Researcher: The target is a DUF2190 family protein from Eubacteriales, possibly just one domain of it, and the binder is a 66-residue minibinder.

Target: MKVGFKGFKEQVLTFLAAEPVTAGSSVTVADSGLISNSKADEEFAGIATQGGDKFAPVMISGYTKLSYTAGTPKCGWQYLTADGSGGVKIAASGKQARLVVEIDTDQKTIGVIL

Starting binder: SEREMLEEFARFLRRILREKGHKLSRKVRRIMRDMIREIDEGTADDELREFAREVLRTGNFVAQLQ

Predicted structure:
Amino acid sequence: MKVGFKGFKEQVLTFLAAEPVTAGSSVTVADSGLISNSKADEEFAGIATQGGDKFAPVMISGYTKLSYTAGTPKCGWQYLTADGSGGVKIAASGKQARLVVEIDTDQKTIGVIL
Amino acid sequence: SEREMLEEFARFLRRILREKGHKLSRKVRRIMRDMIREIDEGTADDELREFAREVLRTGNFVAQLQ
């Protein structure tokens, strides 16, 4: 039985965008107050919760579901990187592990604490 | 009103540039100056209006660039 994680208090920061971003995409801090789309294999600061050409709100902590495009997720501490197209993939190593609390292999999603 | 809200946001951006501009990159300062110009000229698009509303409502533009 899974305990519901919706309603966990999230932290969202609004950044200027160096380039257009889409909702649900992984982003990296490019400079003070500025984000860009994360490149493939880059660790990301968070997930844009809405798209924008000039700015975007970015979830930097909290529960979210992410689509993964490579790797085999496991529950527990996993390294995640960007896939270069707005999604994420499971990496073998990194600087900051994220806690995977849910896996849906049919939808290819993971529930993650950022 | 929306005009008053946008004028308040332009004042906020000017304050940030004055007080914290030395810590910001040239690109970020240019973006902020462009937003101020668009507000002053009455050419702010819907995205800028939404951004201004959200930042003023929440105080959340990157922790006001601490």
């Amino acid at each position: 039985m899974k305990v519901g994680f919706k309603g966990f208090k999230e932290q969202v920061l609004t950044f200027l965008a160096a380039e257009p971003v889409t909702a649900g995409s992984s982003v990296t801090v490019a400079d003070s107050g500025l984000i860009s789309n994360s490149k493939a294999d880059e660790e990301f600061a968070g997930i844009a919760t809405q798209g924008g050409d000039k700015f975007a709100p970015v979830m930097i902590s909290g529960y979210t579901k992410l689509s993964y495009t490579a790797g085999t997720p496991k529950c527990g501490w996993q390294y995640l990187t960007a896939d270069g197209s707005g999604g994420v993939k499971i990496a073998a190593s990194g600087k900051q592990a994220r806690l995977v609390v849910e896996i849906d292999t049919d939808q290819k999603t993971i529930g993650v604490i950022l | 009103s929306e005009r008053e809200m946008l004028e308040e946001f332009a004042r906020f951006l000017r304050r940030i540039l004055r007080e914290k501009g030395h810590k910001l990159s040239r690109k970020v300062r240019r973006i902020m100056r462009d937003m101020i110009r668009e507000i002053d000229e009455g050419t702010a698009d819907d995205e800028l209006r939404e951004f201004a509303r959200e930042v003023l409502r929440t105080g959340n533009f990157v922790a006001q660039l601490q």

Where is the site?

Modeller: It spans the target's strand residues Val12 to Leu16, Leu34 and Phe55, and nearby loops, including Gly52 to Lys54. All structures and binding effects here are computed, not measured.

Researcher: Tell me what binder Glu47 to Arg does to predicted affinity.

Modeller: Lowers it. Glu47, in helix 3, lies against target Gly52 to Phe55 and hydrogen-bonds to the backbone there, despite the like charge of Asp53. Arginine yields no reliable pose, perhaps because it cannot accept those bonds.

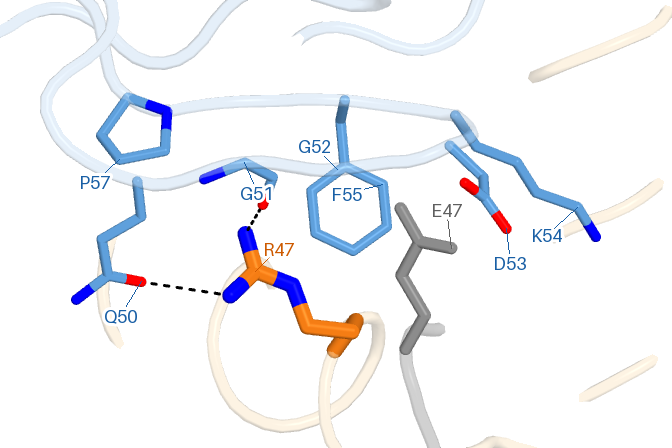
Glu47 to Arg near target Gly52 to Phe55, with the old side chain gray, the new one orange and target residues blue. Each close-up shows one of several predicted models, with close polar atoms joined by dashes; a bond that most other predictions lack is treated as absent in the text.

Researcher: Is Glu47 to Gln expected to enhance or reduce affinity?

Modeller: Expected to do neither, though its pose is uncertain. Glutamine keeps glutamate's length and can accept hydrogen bonds, which may be enough here.

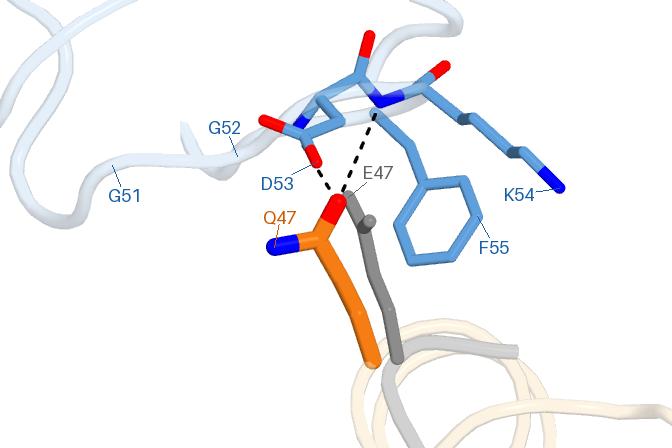
Glu47 to Gln beside target Gly52 to Phe55.

Researcher: What's Val28 to Ala likely to do to binding?

Modeller: Likely nothing. Val28, in helix 2, rests on target Leu34, but the variant has no dependable pose to interpret. The parent sequence stands.

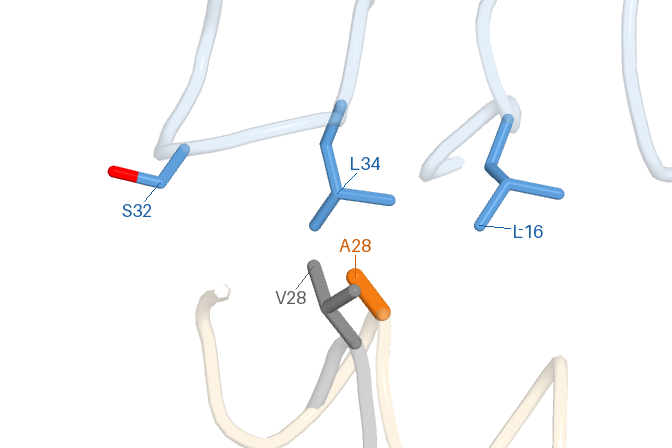
Val28 to Ala near target Leu16 and Leu34.

Researcher: Tell me how Asn60 to Asp affects predicted affinity.

Modeller: Raises it, giving a new parent sequence. This binder loop residue loses a hydrogen bond to target Val12's backbone, but now bonds to Thr14's side chain as well as its backbone. Carboxylate pairing well with hydroxyl may explain the gain.

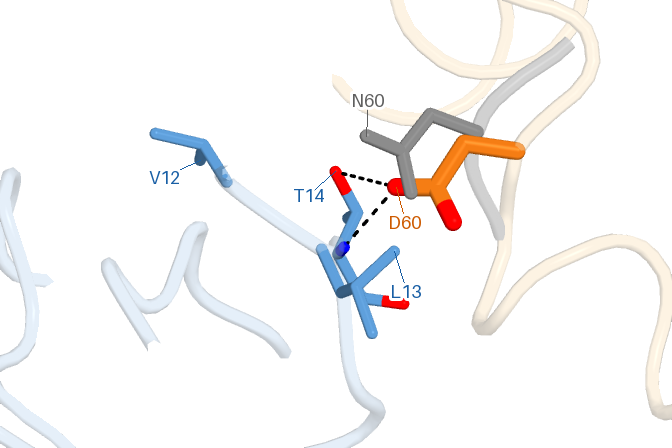
Asn60 to Asp beside target Val12, Leu13 and Thr14.

Researcher: Is Glu47 to Ile with Leu65 to Val expected to enhance or reduce affinity?

Modeller: Expected to reduce it greatly, with no credible pose. Isoleucine's side chain cannot hydrogen-bond, while Leu65, in the binder's tail, only grazes target Gly33. I suspect position 47, but the effects aren't separated.

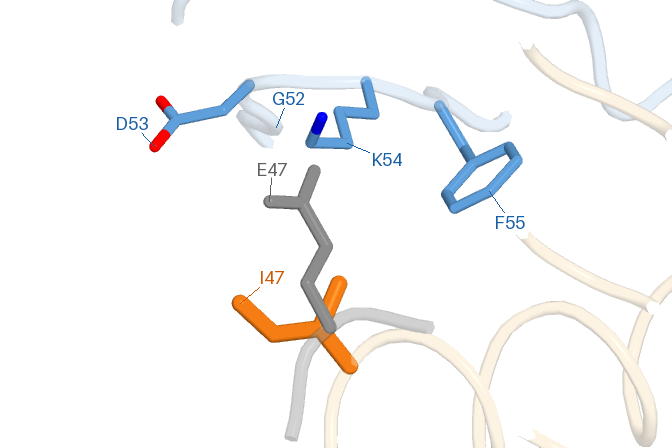
Glu47 to Ile beside target Gly52 to Phe55.

Researcher: What's Lys23 to Glu likely to do to binding?

Modeller: Likely nothing. Either side chain in this helix 1 position just brushes target Ser32, so its charge seems unimportant. Lysine stays.

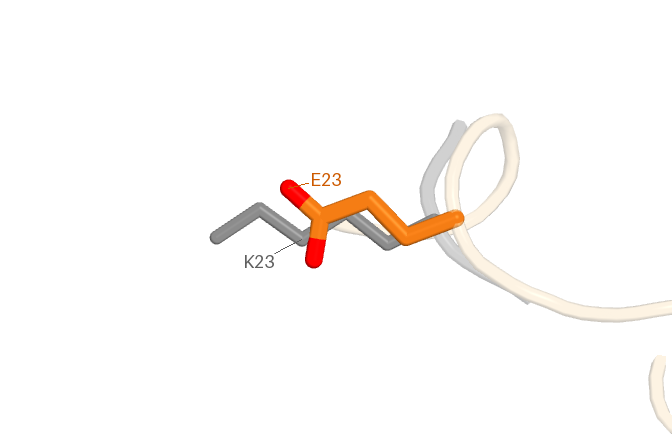
Lys23 to Glu, with no target residue close enough to draw.

Researcher: Tell me what Glu54 to Arg does to predicted affinity.

Modeller: Raises it, and it's carried forward. Glu54, in helix 3, hardly reaches target Thr14. Arginine packs against Thr14 and Pro57 and hydrogen-bonds to Gln50, so its reach probably helps. Binder Glu50 also settles onto target Phe55.

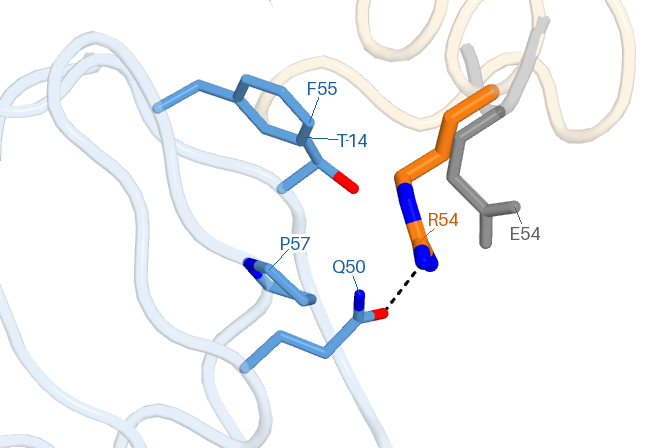
Glu54 to Arg among target Thr14, Gln50, Phe55 and Pro57.

Researcher: Is Glu47 to Asp expected to enhance or reduce affinity?

Modeller: Expected to reduce it. Aspartate still bonds to target Asp53's backbone and sits near its negative charge, but loses the backbone bonds to Lys54 and Phe55. It appears too short.

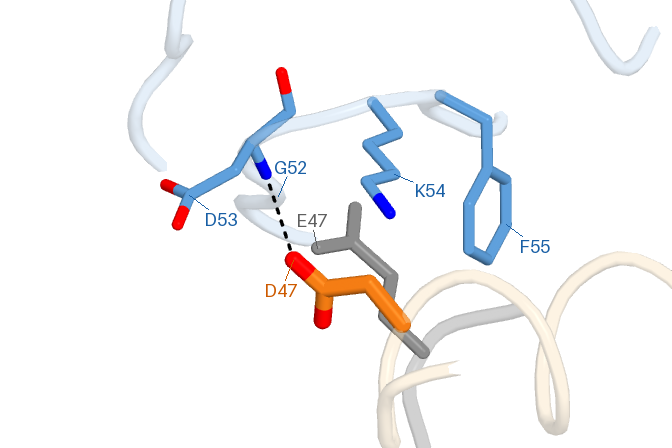
Glu47 to Asp beside target Gly52 to Phe55.

Researcher: What's Glu47 to Leu with Asp60 to Leu likely to do to binding?

Modeller: Likely diminish it sharply, and no reliable pose emerges. Leucine side chains cannot replace the hydrogen bonds to the target's Asp53 loop or Thr14. Either loss could be responsible.

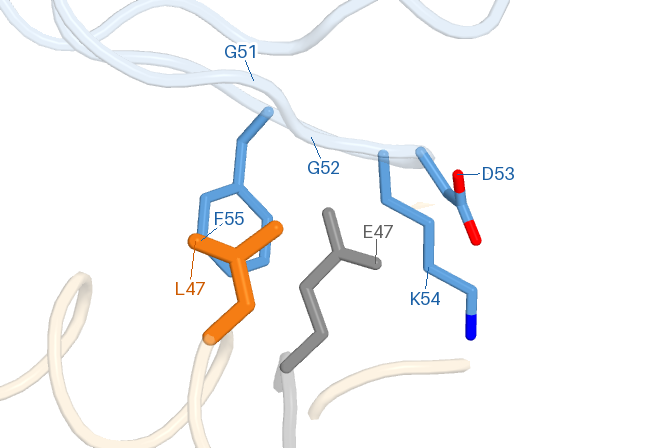
Glu47 to Leu beside target Gly52 to Phe55.

Researcher: Tell me what Val28 to Ala does to predicted affinity in the current parent sequence.

Modeller: Raises it, so it's kept. Alanine gives up valine's packing on target Leu34 and only skims Leu16, but binder Lys27 now bonds to Ala18's backbone and binder Met32 meets Leu16. A smaller residue may let helix 2 settle. It looked neutral before Asp60 and Arg54 arrived, so context seems to matter.

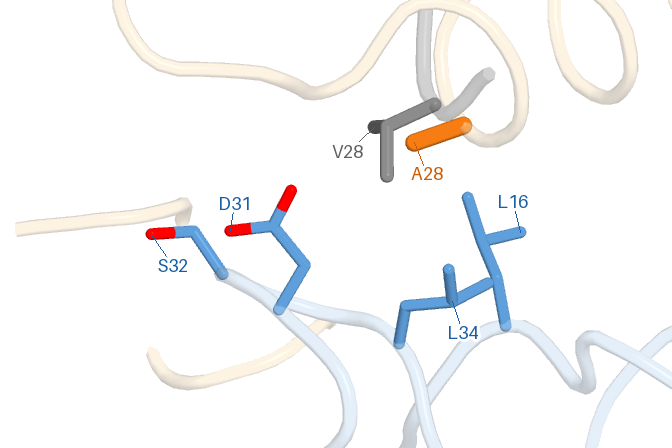
Val28 to Ala near target Leu16, Asp31, Ser32 and Leu34.

Researcher: Is Glu47 to Gln with Glu50 to Asp expected to enhance or reduce affinity?

Modeller: Expected to reduce it greatly. Of the backbone bonds at 47, glutamine keeps only the one to target Asp53. Asp50, in helix 3, loses glutamate's hold on target Gln50 and Phe55, and binder Asp45 loses its salt bridge to Lys54. Gln47 alone looked neutral, but uncertainly and in an earlier parent, so I can't blame Asp50 alone.

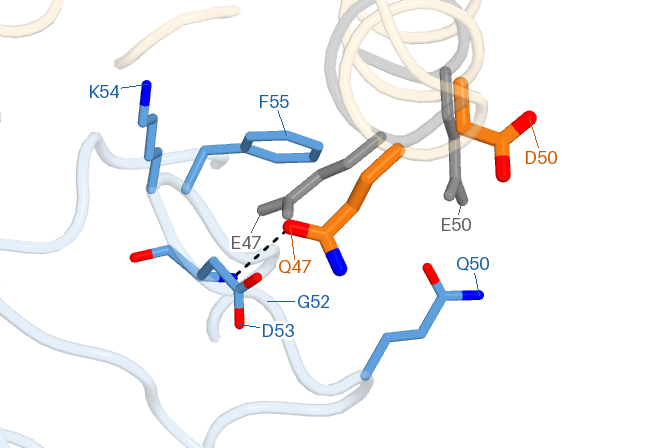
Glu47 to Gln and Glu50 to Asp near target Gln50 and Gly52 to Phe55.

Researcher: What's Phe61 to Met likely to do to binding?

Modeller: Likely diminish it severely, leaving no trustworthy pose. Phe61, in the binder's tail, covers target Leu16. A rigid ring may brace that region better than flexible methionine.

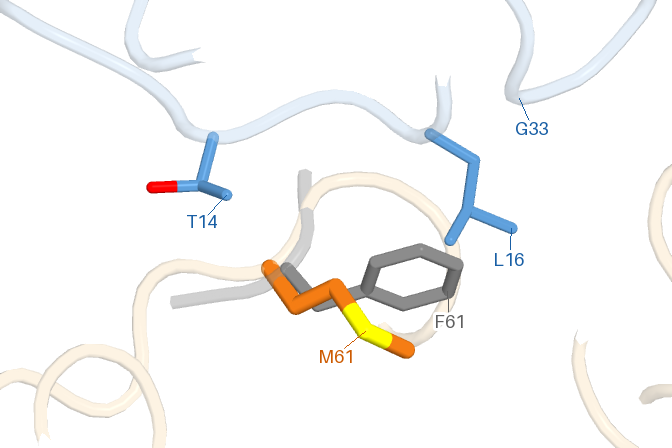
Phe61 to Met near target Thr14, Leu16 and Gly33.

Researcher: Tell me what Ile31 to Lys with Phe51 to Met does to predicted affinity.

Modeller: Raises it, and both join the parent sequence. In helix 2, Lys31 trades isoleucine's contact with target Leu16 for packing on Ala17, Ala18 and Leu34 and a bond to Ala17's backbone. In helix 3, Met51 keeps target Phe55 but leaves Thr14 and Leu16. Binder Lys23 and Ser25 gain bonds to target Ser32, while Arg54 and Asp60 lose some contact with Thr14. Lysine's long stem and polar tip plausibly suit that loop, but neither substitution is isolated.

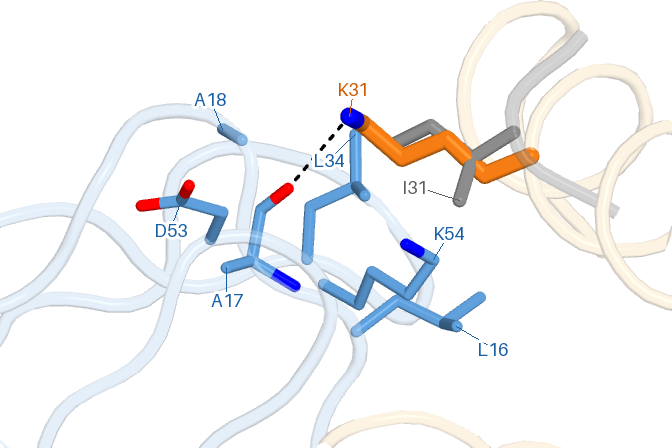
Ile31 to Lys near target Leu16, Ala17, Ala18 and Leu34.

Researcher: Is Met51 to Phe with Leu65 to Arg expected to enhance or reduce affinity?

Modeller: Expected to do neither, so the parent stays. Phe51 regains target Thr14 and Leu16, while binder Val55 and Phe61 lose Thr14, perhaps offsetting that. Arg65 lies on target Leu13, as leucine does.

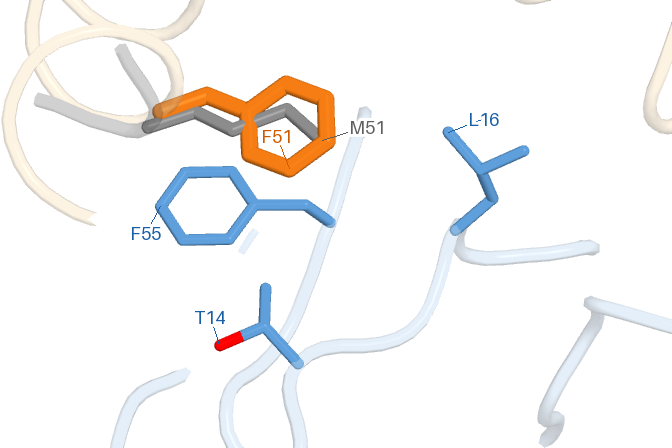
Met51 to Phe near target Thr14, Leu16 and Phe55.

Researcher: What's Val62 to Trp likely to do to binding?

Modeller: Likely diminish it. This tail position keeps its backbone pairing with target Thr14 and packing on Phe15 and Gly33, and adds Ser32. But binder Asp60 loses its bond to Thr14's side chain and Lys31 its packing on Ala17, suggesting the bulk disturbs the fit.

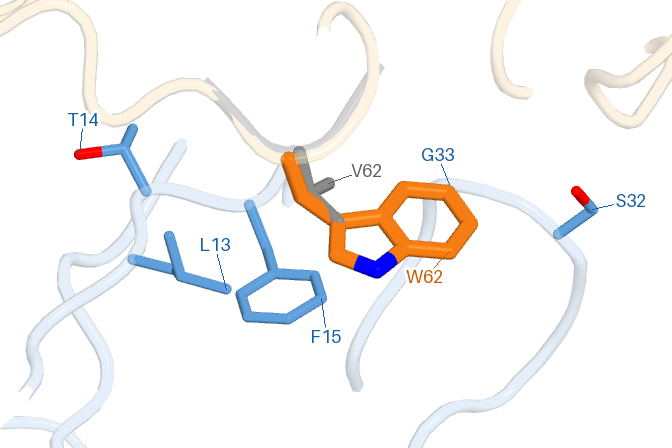
Val62 to Trp near target Thr14, Phe15, Ser32 and Gly33.

Researcher: Tell me what Glu50 to Gln with Val55 to Tyr does to predicted affinity.

Modeller: Lowers it greatly. Glutamine loses the bond to target Gln50 and scarcely meets Phe55. Tyrosine, in helix 3, loses valine's contact with Thr14, and binder Ser25, Leu48 and Asp60 also shed contacts. Lost charge or added bulk could be the cause.

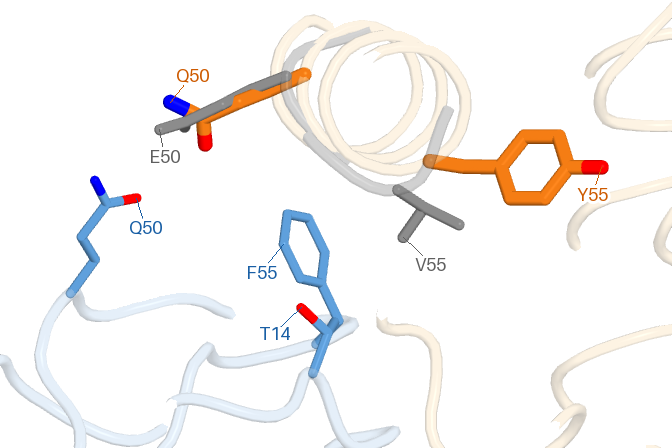
Glu50 to Gln and Val55 to Tyr near target Thr14, Gln50 and Phe55.

Researcher: Is Met35 to Glu expected to enhance or reduce affinity?

Modeller: Expected to reduce it greatly. Met35, in helix 2, lies on target Leu16 and Lys54. Glutamate forms a salt bridge with Lys54 but leaves Leu16, and other binder residues displace Glu47 and Glu50 from target Phe55. The bridge probably cannot repay putting charge in a nonpolar patch.

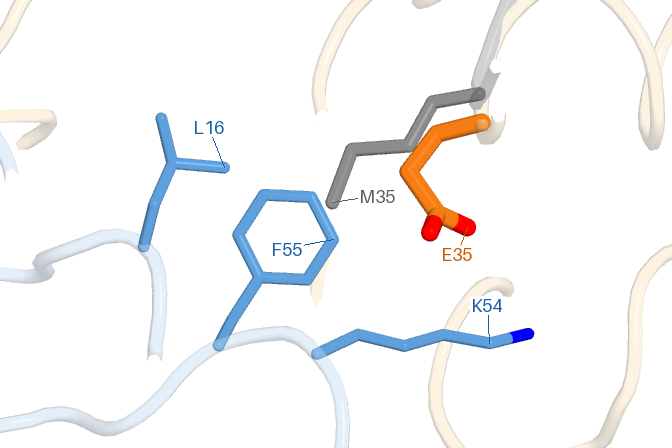
Met35 to Glu near target Leu16, Lys54 and Phe55.

Researcher: Which design comes out best?

Modeller: The one with Ala28, Lys31, Met51, Arg54 and Asp60. It is predicted to bind far better than the start, with a confidently modelled interface.

Final binder: SEREMLEEFARFLRRILREKGHKLSRKARRKMRDMIREIDEGTADDELREMARRVLRTGDFVAQLQ

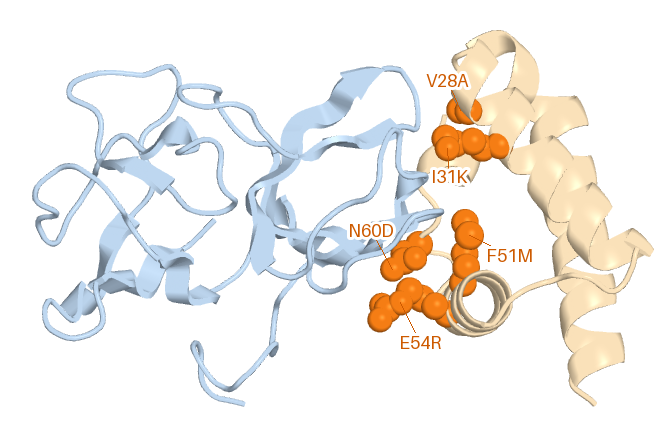
The final complex, with the target pale blue, the binder pale orange and side chains that differ from the start as orange spheres.

Researcher: What does this target want from a binder?

Modeller: The predictions favor glutamate at binder position 47, reaching the target backbone from Asp53 to Phe55, with Glu50 and Arg54 along the same helix. At the target's Thr14 strand, they favor Asp60 for hydrogen bonding, a ring at 61 and compact valine at 62. Target Leu16 is best covered by nonpolar residues such as Met35 and Phe61, while binder Glu38 and Asp45 pair with Lys54. Small Ala28 and the combination of Lys31 and Met51 are also favored.

They argue against arginine or aspartate at 47, glutamate at 35, methionine at 61 and tryptophan at 62. Nonpolar residues at 47 or 60, replacing Glu50, and tyrosine at 55 also look unfavorable, though those appear only in paired substitutions.